User: How does a binder grip a surface where greasy methionines lie among charged side chains, many of them acidic? The target is the Cyclic-phosphate processing Receiver domain-containing protein from Bacillales.

Target sequence: MKIHLYLDDWRPHPKGFALARNGEECLMMLRECEVDVLSLDYELGHDQMNGGDVVAAMIAEKLRAKEIYLHTSSPYGRRKMYEMLYEHMPEDVRVHNGPMPEALIREIAEGTR

Starting minibinder: NLTVEEYQKLIDKVMAIMHGLAKIAIALRKEVIALNEDGRYEEAKEVEDKKQEVVKTYKEYHKILESLERKKAAAQ

A model of the two together, with the target as the first chain:
Amino acid sequence: MKIHLYLDDWRPHPKGFALARNGEECLMMLRECEVDVLSLDYELGHDQMNGGDVVAAMIAEKLRAKEIYLHTSSPYGRRKMYEMLYEHMPEDVRVHNGPMPEALIREIAEGTR
Amino acid sequence: NLTVEEYQKLIDKVMAIMHGLAKIAIALRKEVIALNEDGRYEEAKEVEDKKQEVVKTYKEYHKILESLERKKAAAQ
Repeated sequence: MKIHLYLDDWRPHPKGFALARNGEECLMMLRECEVDVLSLDYELGHDQMNGGDVVAAMIAEKLRAKEIYLHTSSPYGRRKMYEMLYEHMPEDVRVHNGPMPEALIREIAEGTR
Repeated sequence: NLTVEEYQKLIDKVMAIMHGLAKIAIALRKEVIALNEDGRYEEAKEVEDKKQEVVKTYKEYHKILESLERKKAAAQ
């Protein structure tokens, strides 16, 4: 089953996305599902894996999504995640240094992607 | 025909169920790893099969969630 995955501990997820509330849920879905679009936050709450920890685990376990976006407002977190993903993801994984464009969010909500 | 608020209550319940299923799958995966490390391969296979049933149920609830979100949007 192909899913779109949104990792965030507090925001409402976009329509058409599976919601992971923490890093462990995100990793479970990456292990068990084919993920098309993945959007990551960095700050995931007190005493939790952050988005950087999730990316490190993805690299170590060779987990991937087809496209990866970073919706964090943390410049440090976004840069850290982007640099790790850019260096280690296979070339056929599209890694973006920023949040999903509105057109993509609409396509997924409407089921055209 | 439900109201937006009634759909939201169902969505919240489904999301709570899916969170619980994810926690179970995570725990079962840890058990599989431990059994394999101990050389207990038949037991590990049985736990892996249980994990796969939990994952299947999680995926079914994800489809229910998408349906509820569409119905909530149509009720607005």

Reply: It has to cover nonpolar surface while leaving charged groups with partners or with water. Every structure and outcome here is computed rather than measured, with designs ranked by scoring their predicted interfaces. Each step makes one mutation in the best design so far and is compared with it.

User: What does E69Q do, in the binder's second helix?

Reply: It ranks far lower and is dropped. Glu69 hydrogen-bonds to target His13, whereas the glutamine variant cannot be placed reliably on the target. The two side chains are similar in shape, which suggests that the negative charge matters.

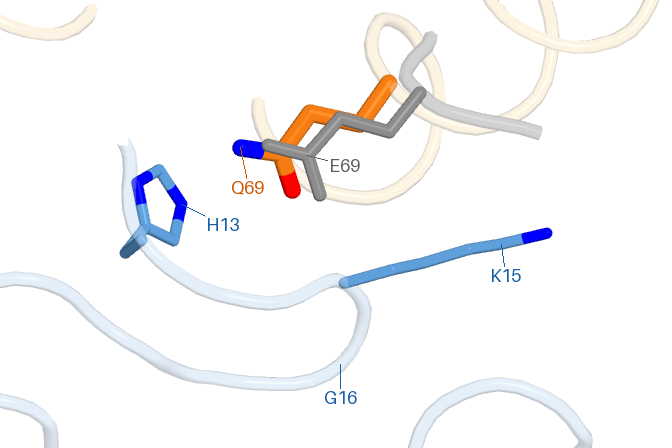
E69Q is shown with the old side chain in gray, the new one in orange, and target His13, Lys15 and Gly16 in blue. Dashes in these pictures mark polar contacts in a single prediction; a bond that most other predictions lack is treated as absent in the text.

User: And K23Q, in the first helix?

Reply: This ranks higher and is carried forward. Lys23 has no lasting contact with the target, but Gln23 hydrogen-bonds to target Glu25. The shorter, neutral amide seems better placed to meet that acid than the flexible lysine.

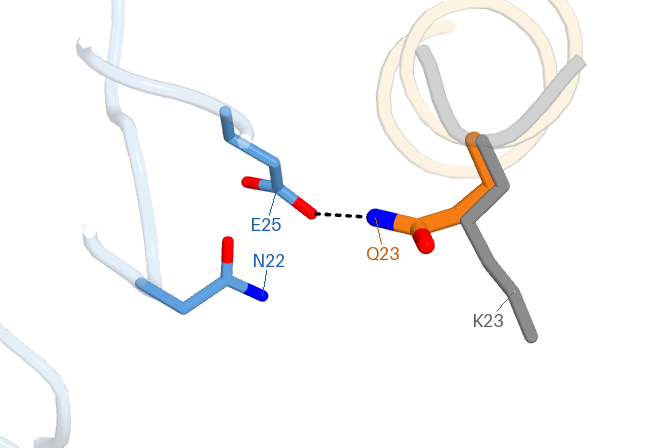
K23Q is shown with target Asn22 and Glu25.

User: What about R70D, in the second helix?

Reply: It is far superior by the score, and joins K23Q in the best design so far. Arg70 has no regular partner, while Asp70 forms a salt bridge with target Lys15. Reversing the charge probably turns an unfavorable neighbor for that lysine into an attractive one.

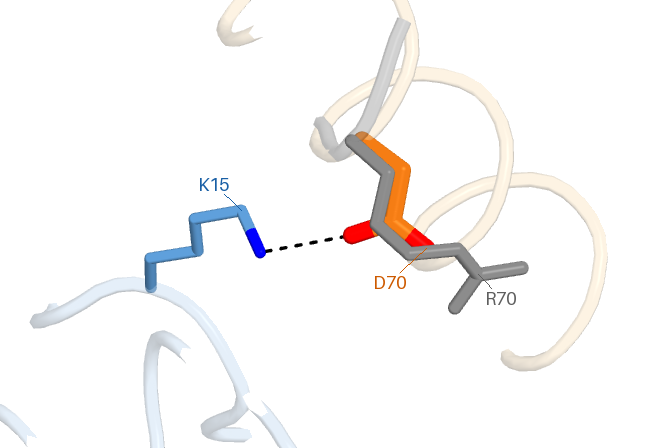
R70D is shown with target Lys15.

User: How does Y58F fare, midway along that helix?

Reply: It ranks higher and is kept. Both rings rest against Met28 and Met29 on a target helix, so the contacts alone do not explain the gain. Removing the hydroxyl may spare the cost of burying a polar group beside methionines.

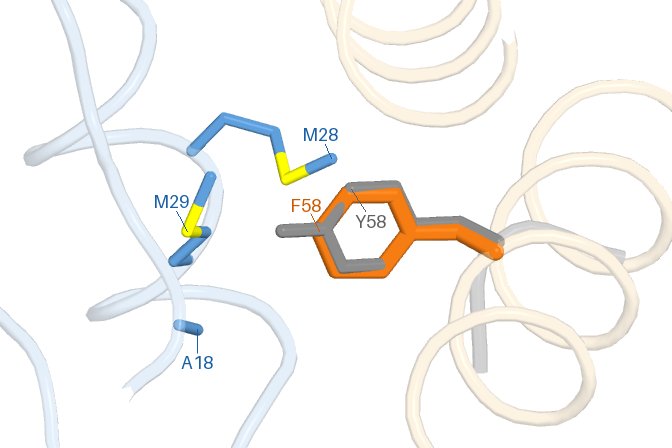
Y58F is shown with target Ala18, Met28 and Met29.

User: One turn along, what does H62Y do?

Reply: The ranking is about the same, so His62 stays. Histidine lies against target Met1 and Ala18. Tyrosine keeps both, reaches target Ile3 and hydrogen-bonds to the backbone of target His4 and Gly16, while binder Lys59 picks up target Cys33. Extra contacts need not improve a design.

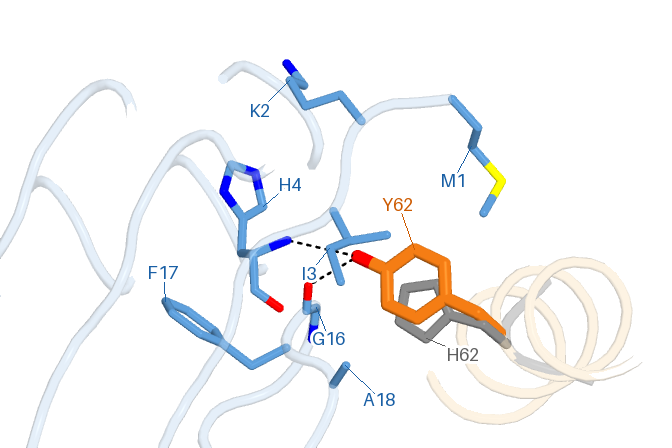
H62Y is shown with target residues including Met1, Ile3, His4, Gly16 and Ala18.

User: What happens with R29D, in the first helix?

Reply: The design ranks far lower. Arg29 lies against target Arg31 despite their like charges. Asp29 touches target Met28 instead, and binder Phe58 loses its contact with that methionine. The disturbed packing may outweigh any relief from repulsion.

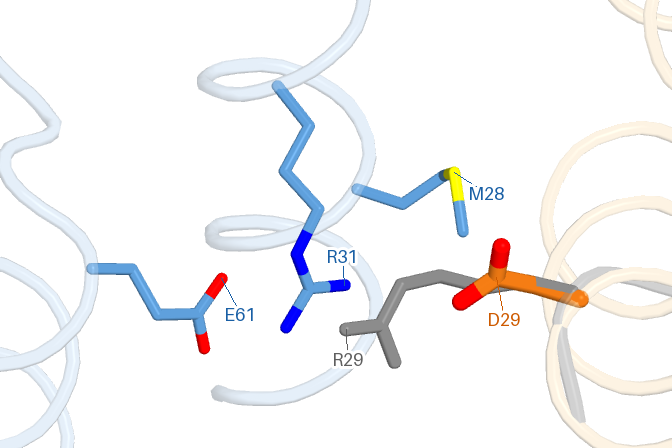
R29D is shown with target Met28, Arg31 and Glu61.

User: And E69Y?

Reply: It is inferior by the score. In the best design so far, Glu69 hydrogen-bonds to target His13 and the backbone of target Gly16, and lies against target Lys15. Tyrosine preserves the histidine and lysine contacts but gives up the backbone bond and the charge, either of which could account for the drop.

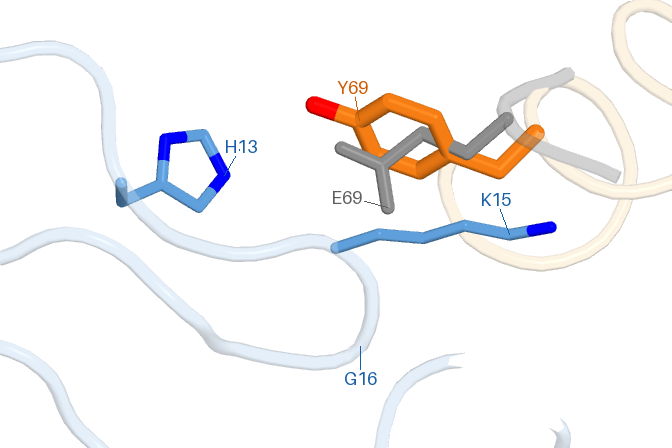
E69Y is shown with target His13, Lys15 and Gly16.

User: How does F58L compare?

Reply: It ranks lower. Phe58 spans target Met28 and Met29, whereas leucine reaches only Met28. Binder Gln52 also loses its hydrogen bond to target Glu32, and binder Lys63 its contact with target Met1. Leucine is nonpolar but apparently too small to cover the patch.

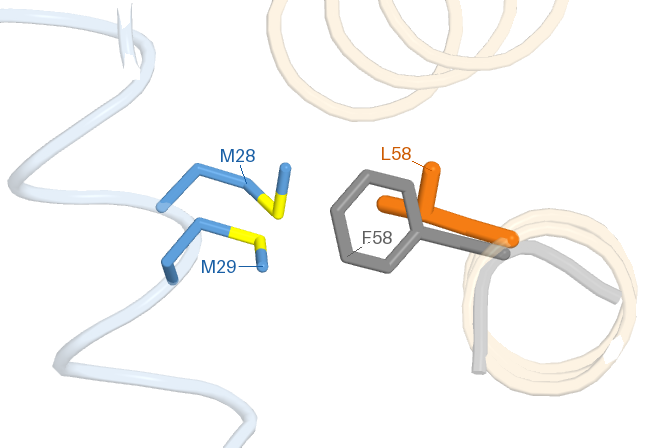
F58L is shown with target Met28 and Met29.

User: What about Q52K, in the second helix?

Reply: This step leaves the ranking essentially level and is not kept. Gln52 hydrogen-bonds to target Glu32, while lysine finds no stable partner despite its complementary charge. That hydrogen bond seems to contribute little.

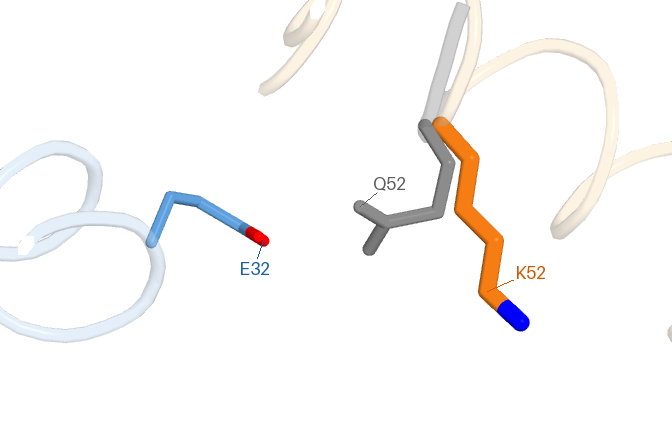
Q52K is shown with target Glu32.

User: And K30R, in the first helix?

Reply: The two are comparable by the score, so Lys30 remains. Either side chain forms a salt bridge with target Glu24, suggesting that the shape of the positive group matters little here.

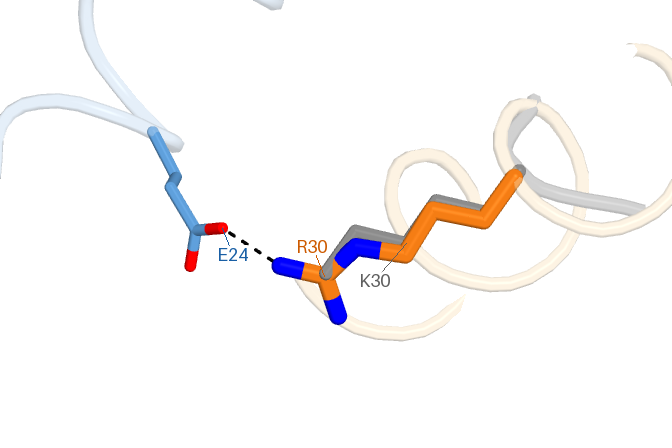
K30R is shown with target Glu24.

User: What does F58N do?

Reply: It ranks far lower. The ring covering target Met28 and Met29 gives way to a small polar amide, and the prediction yields no trustworthy arrangement of the complex. Together with leucine and tyrosine, this points to a preference for a large, wholly nonpolar side chain.

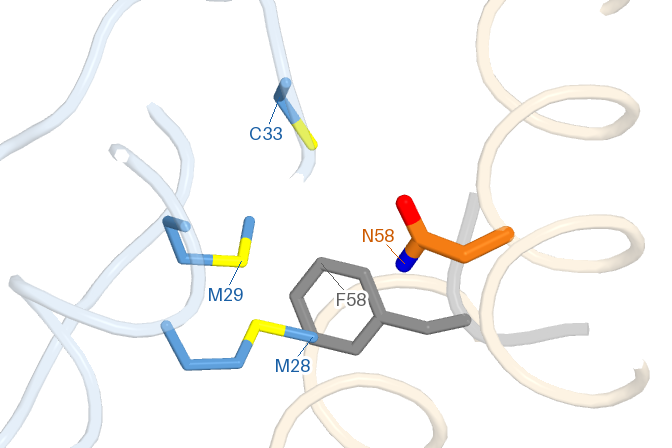
F58N is shown with target Met28, Met29 and Cys33.

User: How does R29E fare?

Reply: By the score it is far inferior. Glu29 replaces arginine's packing against target Arg31 with a salt bridge, but it also sits near the like charge of target Glu32, and binder Phe58 again loses target Met28. Both acids at this position share that loss, making it a plausible cause.

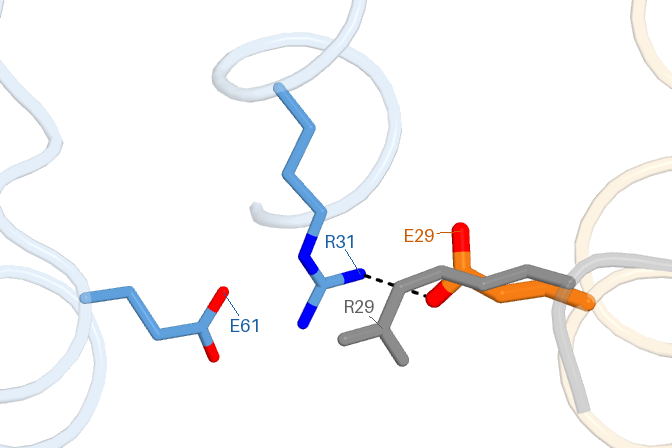
R29E is shown with target Arg31 and Glu61.

User: What about I26Y, in the first helix?

Reply: This mutation ranks far lower. Ile26 nestles against target Glu24, Glu25 and Met28, and with tyrosine the binder's placement becomes uncertain. The ring is probably too bulky for that space.

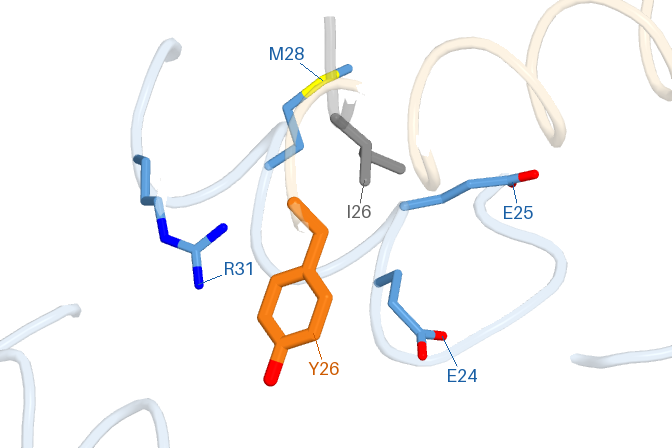
I26Y is shown with target Glu24, Glu25, Met28 and Arg31.

User: And A25W, beside it?

Reply: It is far inferior by the score. Binder Ala25 sets its methyl group against target Met28, while the tryptophan variant has no dependable predicted complex. A large indole likely keeps the helices from approaching closely.

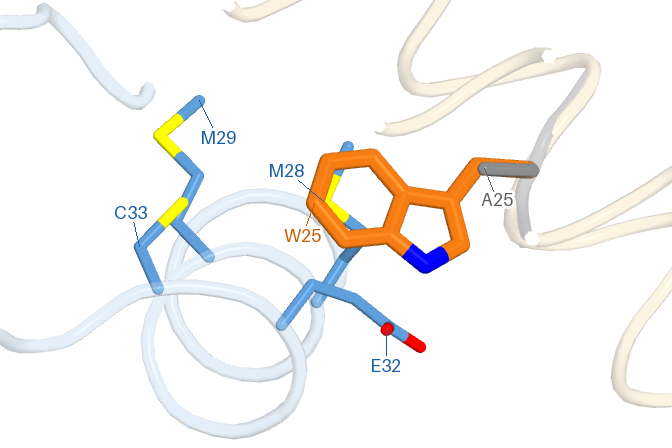
A25W is laid onto the earlier design's pose, with target Met28, Met29, Glu32 and Cys33.

User: What happens with I26N?

Reply: The design ranks far lower. Asparagine still touches target Glu24 and Met28 and adds a hydrogen bond to the Glu24 backbone. However, isoleucine's contact with target Glu25 disappears, as does the bond from binder Gln52 to target Glu32. The new polar bond apparently cannot replace nonpolar packing.

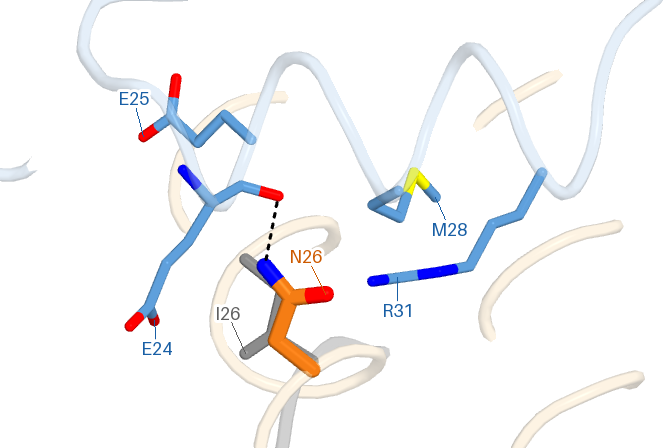
I26N is shown with target Glu24, Glu25, Met28 and Arg31.

User: What does A73F do, near the binder's C-terminus?

Reply: The ranking hardly moves, and Ala73 stays. Alanine only grazes target Lys15, whereas phenylalanine lies against it, and binder Gln52 loses its bond to target Glu32. More bulk at this edge brings no net benefit.

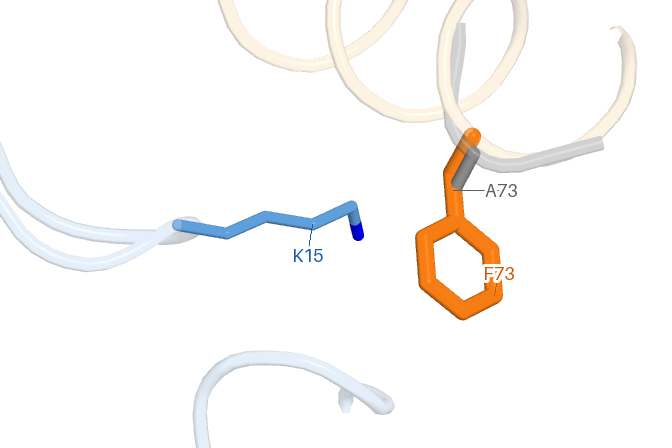
A73F is shown with target Lys15.

User: And E69N?

Reply: It ranks far lower. Glu69 engages target His13, Lys15 and Gly16, but asparagine holds on to none of them. It is shorter and neutral, and since glutamine also ranks far lower, lost reach is unlikely to be the whole explanation.

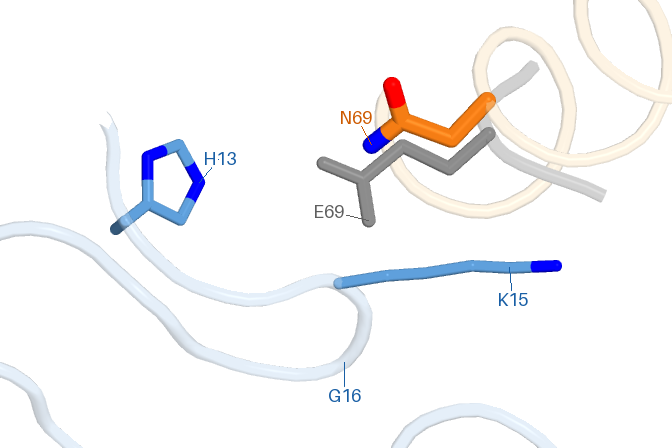
E69N is shown with target His13, Lys15 and Gly16.

User: Which design ranks highest overall?

Reply: The one carrying K23Q, Y58F and R70D. It ranks far higher than the start, and its interface is predicted with confidence.

Its sequence: NLTVEEYQKLIDKVMAIMHGLAQIAIALRKEVIALNEDGRYEEAKEVEDKKQEVVKTFKEYHKILESLEDKKAAAQ

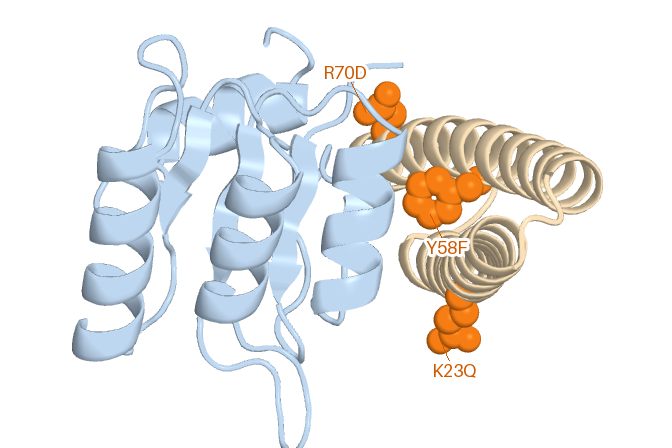
The whole final complex is shown with the target in pale blue, the binder in pale orange, and the side chains that differ from the start as orange spheres.

User: So what does this target want from a binder?

Reply: The predictions favor a closely fitted nonpolar center. On the binder, that means Phe58 across target Met28 and Met29, a small Ala25, and a branched, nonpolar Ile26.

Around that center, they favor acids facing the target's loop: Glu69 toward target His13, Lys15 and Gly16, and Asp70 toward target Lys15. Binder Gln23 supplies an amide for target Glu25, and either lysine or arginine at binder position 30 pairs with target Glu24. Arg29 is preferred to either acid, even beside target Arg31. Binder positions 52, 62 and 73 tolerate the mutations tried without gaining from them.

In the binder, the predictions argue against bulky rings at 25 and 26, polar or smaller side chains at 58, a polar amide at 26, acids at 29, neutral replacements at 69 and arginine at 70. A new salt bridge or hydrogen bond appears to be a poor trade when it disturbs the central packing.